The target was the major pollen allergen Bet v 1-D/H.

Target sequence: MVAGVLTQEFTSTVSVDRLWKAGVDDAHNLLPTLLPHIISSIEVLQGSGGPGTLKKFTFTNAETDYKHLTDRVDVYDAPNHIFKHSVIEGGLIGTKLKSYGFEVKVEAAEGGCLIKMKVEYDSIDGGFPTEEEAEKIIGEVVGMTKAVEGHLLANPGAYN

Starting nanobody, numbered sequentially like the target: QVQLQESGGGLVQPGGSLRLSCSASGSSFGFLPLGWYRQALGKQRELVANIDILDNIDYIDSVKGRFTISRDNAKNMVYLQMNSLKPEDTAVYFCNAELWSSSSTSGPRDYWGQGTQVTVSS

Co-folded model of the target and the binder:
Amino acid sequence: MVAGVLTQEFTSTVSVDRLWKAGVDDAHNLLPTLLPHIISSIEVLQGSGGPGTLKKFTFTNAETDYKHLTDRVDVYDAPNHIFKHSVIEGGLIGTKLKSYGFEVKVEAAEGGCLIKMKVEYDSIDGGFPTEEEAEKIIGEVVGMTKAVEGHLLANPGAYN
Amino acid sequence: QVQLQESGGGLVQPGGSLRLSCSASGSSFGFLPLGWYRQALGKQRELVANIDILDNIDYIDSVKGRFTISRDNAKNMVYLQMNSLKPEDTAVYFCNAELWSSSSTSGPRDYWGQGTQVTVSS
Repeated sequence: MVAGVLTQEFTSTVSVDRLWKAGVDDAHNLLPTLLPHIISSIEVLQGSGGPGTLKKFTFTNAETDYKHLTDRVDVYDAPNHIFKHSVIEGGLIGTKLKSYGFEVKVEAAEGGCLIKMKVEYDSIDGGFPTEEEAEKIIGEVVGMTKAVEGHLLANPGAYN
Repeated sequence: QVQLQESGGGLVQPGGSLRLSCSASGSSFGFLPLGWYRQALGKQRELVANIDILDNIDYIDSVKGRFTISRDNAKNMVYLQMNSLKPEDTAVYFCNAELWSSSSTSGPRDYWGQGTQVTVSS
């Protein structure tokens, strides 16, 4: 059994507020429109965004090892721009991982923001993740965040 | 490690067509910027076509209207359809992917295939 943490961060000229609104508050609407080749839909099953909110992600078959996952919001701290959520069903749960979850923190920085992303996991098998598997896991988080940033940069009026 | 493998190169007459394919293992192509580059004998490697994670596509001017990049996420494949080929298109063509790593704070890394030769007879 191997517990682990994967992290990545980058700076952006997008404001903290725009990143938070698009990447956290409206992500369930925005991401399927930005990445339809990866995400078919994100369905809110219960809740309104705070702790206990459940969302079901349905993926386009070709891009992931699994067709869906359901996550639960664990922390929604709008004043400090900290968002945590955990996969409770589907995804890598039961096959590779006993548990895993995600955190994003958006901090003000000169000229925009600093976006910090974290994945925390507890593996079923001590051989998972390999370096390649870890790159895939954190790369998907970075990719979704970069897609949101790219949309905001191309559309200066969005999420003001 | 992401491993990329090109295929589809060959010898073709001017005005002909070829379709290059690139397959990947160990990565989800939909989360990556992908590209085709080429390197002619004695020249620097140059970008030919790029498709980003939002499906925005760029081409160099000399191939616009003749070359088409596309991807098939179901098969983890990226393609370059090359029409109306000219002798100046003769080069080794390389598939490229850009990947972020949790173990690096210096930004993304570029991954490259071994290349496939395209020769347009003069």

All structures and binding effects described here were computed, and none is an experimental finding.

The first mutant, S to Q at position 28 in CDR1, was predicted to bind about as well as the starting design, which remained the baseline. Serine had hydrogen-bonded to target E140, whereas the longer glutamine reached the backbone of target E135, apparently an even trade.

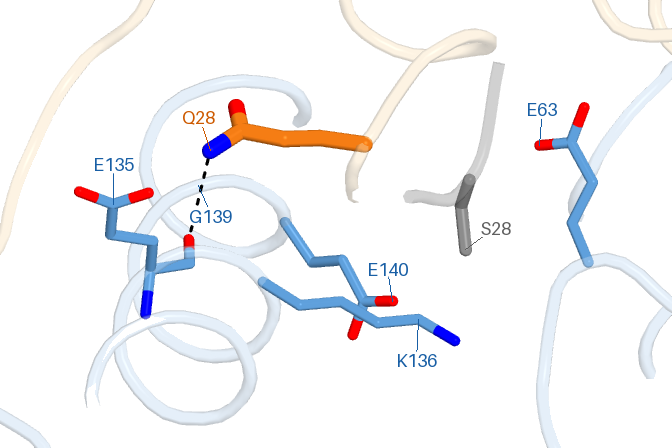
S to Q at position 28 near target E135 and E140, with the old side chain gray, the new one orange and target residues blue. Only one of the repeated predictions is pictured each time, with dashes for its possible hydrogen bonds; the text goes by what most predictions agree on, which may be fewer bonds.

For F to H at position 29, predicted binding was far lower. F29 had bonded to target E63 through its backbone, which histidine shares, so that contact did not explain why the mutant could not be placed reliably.

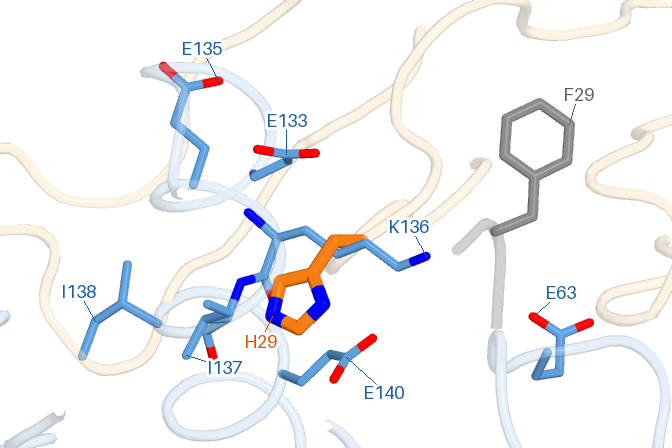
F to H at position 29, laid onto the earlier pose, near target E63.

With F to Y at position 31, the prediction was much weaker than the baseline, and the pose became uncertain. F31 had rested against target I38, E140, G143 and M144, a largely nonpolar patch that may have offered an added hydroxyl neither room nor a partner.

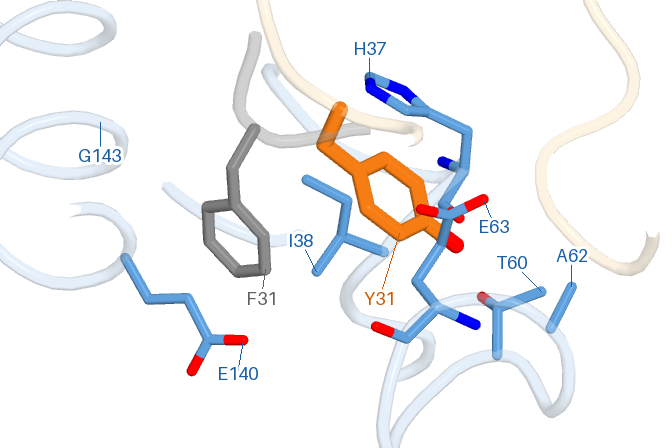
F to Y at position 31, laid onto the earlier pose, near target I38, E140 and G143.

Introducing S to G at position 102 in CDR3 lowered the predicted affinity and left no dependable pose. Serine had touched target L6. Glycine removed that side chain and probably loosened the loop.

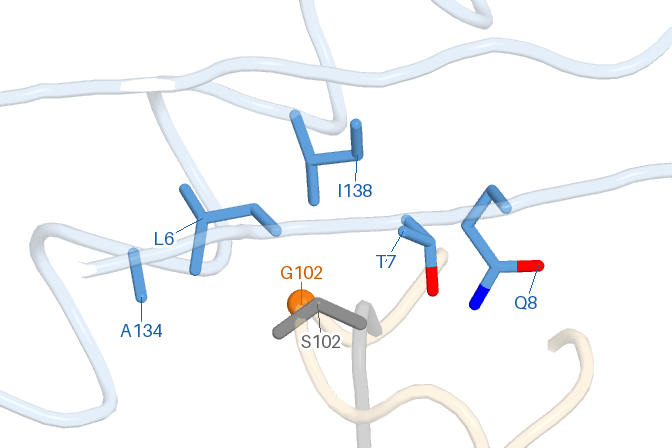
S to G at position 102, near target L6 and Q8.

The mutant with W to F at position 100 was computed to be highly detrimental, and its placement was doubtful. Tryptophan had spanned target Q8 on a strand and V142 and K146 on a helix. The smaller ring probably could not bridge both surfaces.

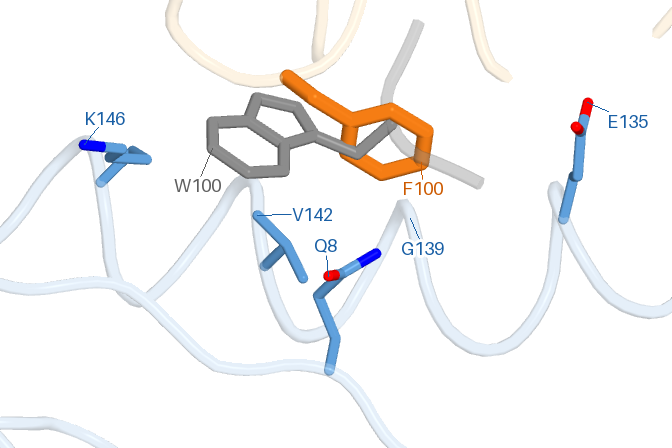
W to F at position 100, near target Q8, V142 and K146.

For L to P at position 54 in CDR2, modelled binding was higher, and this mutant became the baseline. Proline kept leucine's contacts with target L34, A147 and G150, while binder N56 gained a hydrogen bond to the G150 backbone. The compact ring may have settled the loop closer to the helix.

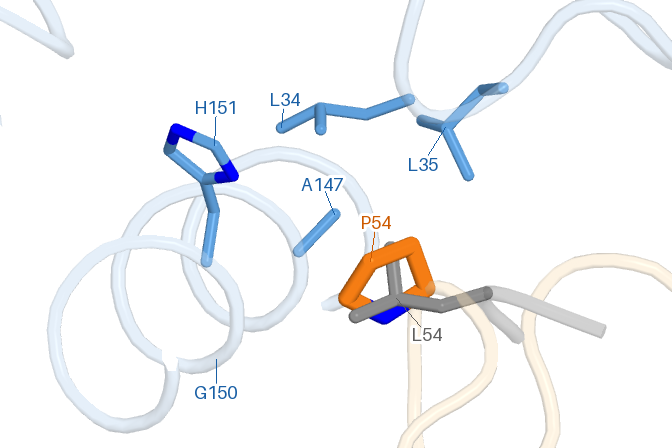
L to P at position 54, near target L34, A147 and G150.

With F to I at position 29, the prediction fell far below the new baseline, and no clear pose emerged. F29 only grazed target E63 in that baseline, so contacts again explained little. The phenyl ring may instead have supported the shape of CDR1.

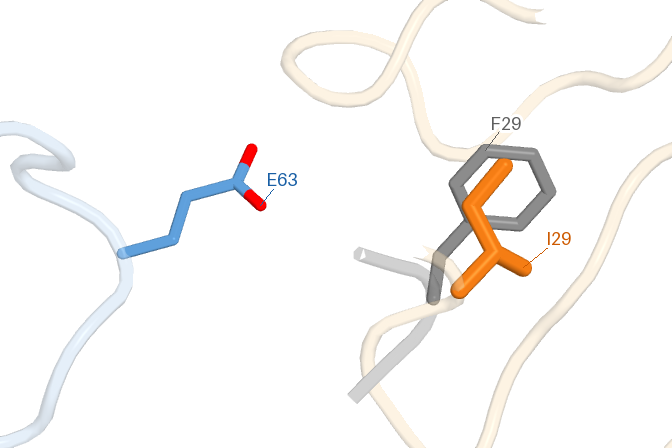
F to I at position 29, near target E63.

Introducing S to A at position 101 sharply lowered the expected affinity and left the complex unresolved. S101 had bonded to target Q8 through its backbone, which alanine could also do. The hydroxyl perhaps helped hold CDR3 in position.

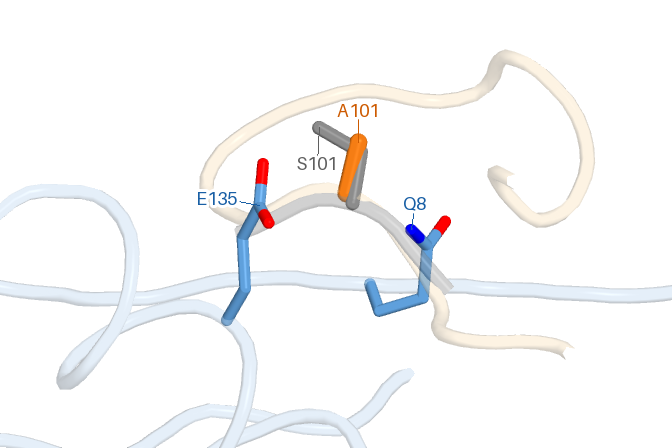
S to A at position 101, near target Q8 and E135.

The mutant with I to P at position 53 was predicted to be very unfavorable and had no trustworthy pose. Isoleucine had lain against target A147. Proline shortened that nonpolar reach and, directly before binder P54, may have overconstrained the loop.

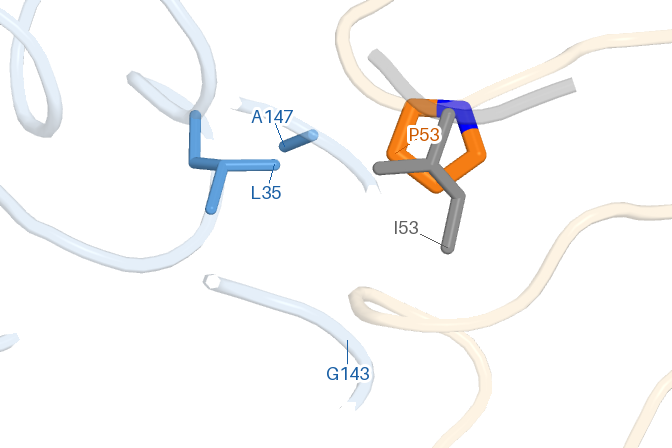
I to P at position 53, near target G143 and A147.

One mutant combined F to Y at position 29, F to L at position 31, I to D at position 53 and P to A at position 54. Its computed binding was far lower, with an uncertain pose. The original residues had met target E63, the patch around I38, and the surface around A147. An aspartate facing nonpolar A147 was a plausible liability, but no mutation was isolated.

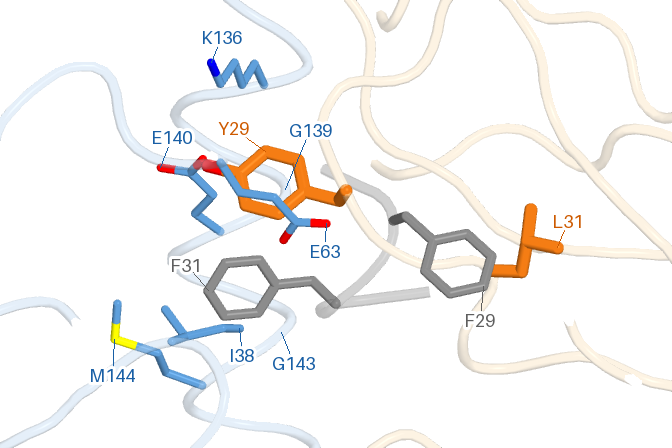
F to Y at position 29 and F to L at position 31, laid onto the earlier pose, near target I38, E63 and M144.

With S to N at position 28, predicted binding improved, and the mutation joined P54 in the baseline. In place of serine's bond to target E140, asparagine hydrogen-bonded to the backbone of target K136 and packed against that residue. Binder F31 also picked up target L35. Since glutamine had brought no gain earlier, the amide's shorter reach seemed to matter.

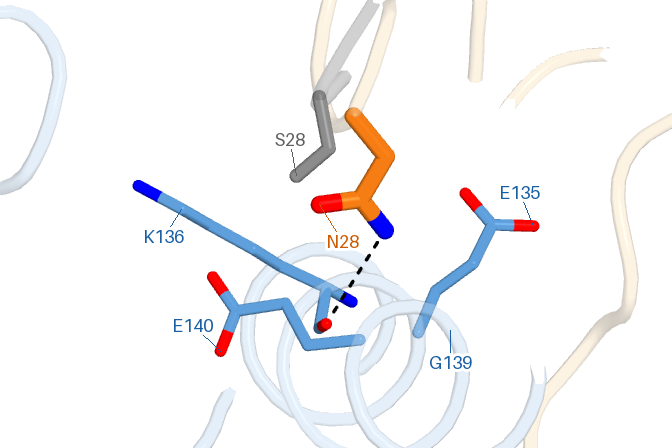
S to N at position 28, near target K136 and E140.

Introducing S to Y at position 27 greatly reduced the modelled affinity. Tyrosine kept serine's contact with target K136 and added a hydrogen bond to the backbone of target E140, but binder N28 lost both its bond and its packing with K136. Binder Q1 also switched its backbone bond from target E135 to E132. The large ring apparently displaced a more valuable neighbor.

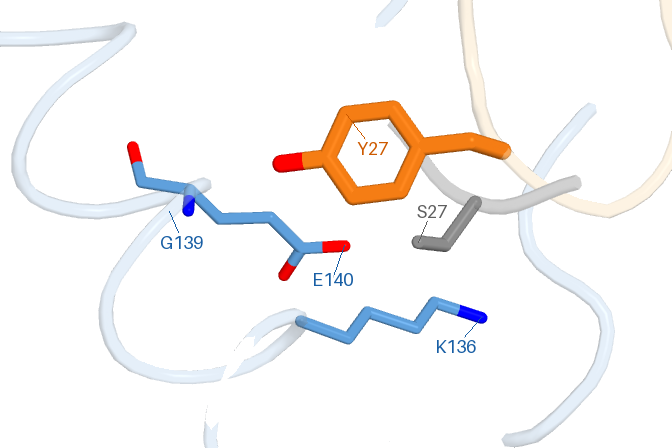
S to Y at position 27, near target K136 and E140.

Another mutant carried N to S at position 28, P to L at position 54, D to K at position 58 and L to D at position 99. It was predicted to be highly detrimental and could not be positioned with confidence. It undid both earlier gains and put an acid where leucine had touched target E135, inviting repulsion. D58 had made no stable target contact. The individual effects could not be separated.

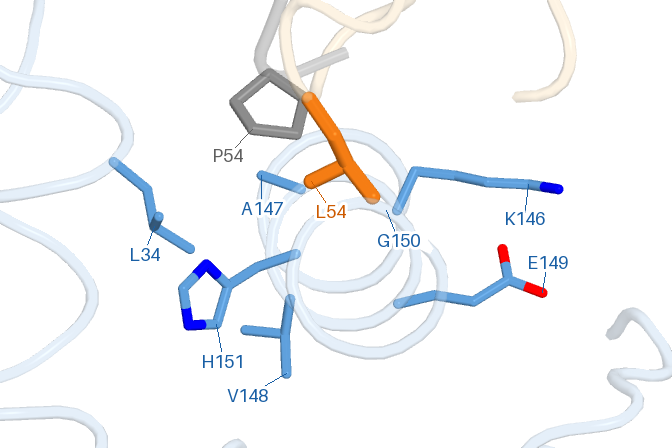
P to L at position 54, laid onto the earlier pose, near target L34, A147 and G150.

For F to L at position 31, P to V at position 54, L to Y at position 99 and S to A at position 102 together, predicted binding was far higher, and all four entered the baseline. L31 kept target L35, I38, E140 and G143 but gave up M144. V54 retained proline's partners, and Y99 lay against target E135 as leucine had. A102 added target E135 to serine's contact with A134. Framework N73 gained a hydrogen bond to target H37, while binder Q1 lost its bond to E135. These modest shifts did not fully explain the gain or single out a mutation, though L31 was evidently compatible with a favorable design.

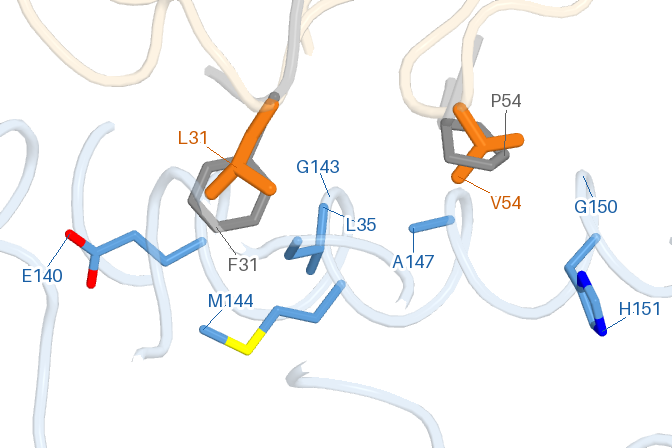
F to L at position 31 and P to V at position 54, near target L35, M144, A147 and G150.

With A to L at position 102, the binding prediction weakened. Leucine still touched target A134 and E135, and both its backbone and binder S101 gained hydrogen bonds to E135. However, binder N28 no longer packed against target K136, suggesting that the extra bulk shifted the fit.

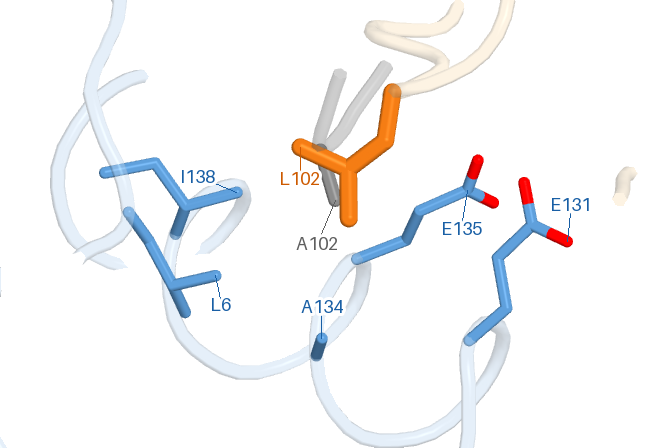
A to L at position 102, near target A134 and E135.

The best design therefore differed from the start by N28, L31, V54, Y99 and A102. It had a confidently modelled interface and was predicted to bind far better than the starting nanobody.

Final sequence: QVQLQESGGGLVQPGGSLRLSCSASGSNFGLLPLGWYRQALGKQRELVANIDIVDNIDYIDSVKGRFTISRDNAKNMVYLQMNSLKPEDTAVYFCNAEYWSASSTSGPRDYWGQGTQVTVSS

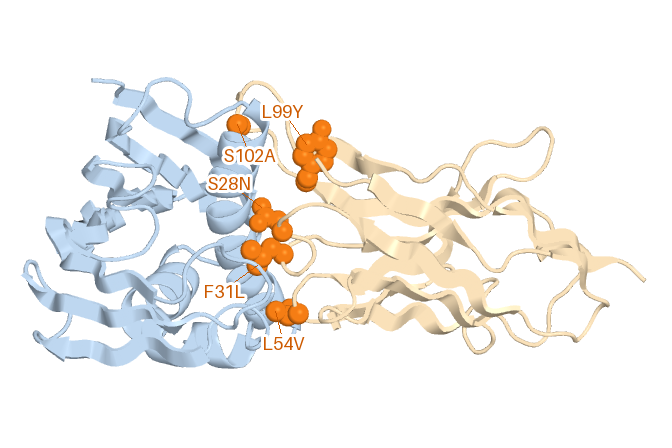
The final complex, with the target pale blue, the binder pale orange and side chains that differ from the start as orange spheres.

The predictions favored a binder that laid nonpolar side chains along the target's helical face from A134 to G150. Leucine or phenylalanine at position 31 covered I38 and G143, isoleucine at 53 covered A147, and a compact proline or valine at 54 met L34 and G150. Tryptophan at 100 bridged V142 and the strand bearing Q8 and F10. Near E135, the best design paired tyrosine at 99 with a small alanine at 102.

The favored polar anchors were binder N28 and N56 on the backbones of target K136 and G150, binder G30 and N73 on target H37, and the binder's S101 backbone on target Q8. The predictions also favored keeping F29 and the S101 hydroxyl, although neither was explained by contacts. They disfavored bulk at 27, glycine or leucine at 102, tyrosine at 31, proline at 53 and a smaller ring at 100. Extra hydrogen bonds brought no predicted benefit when N28 lost its packing against K136.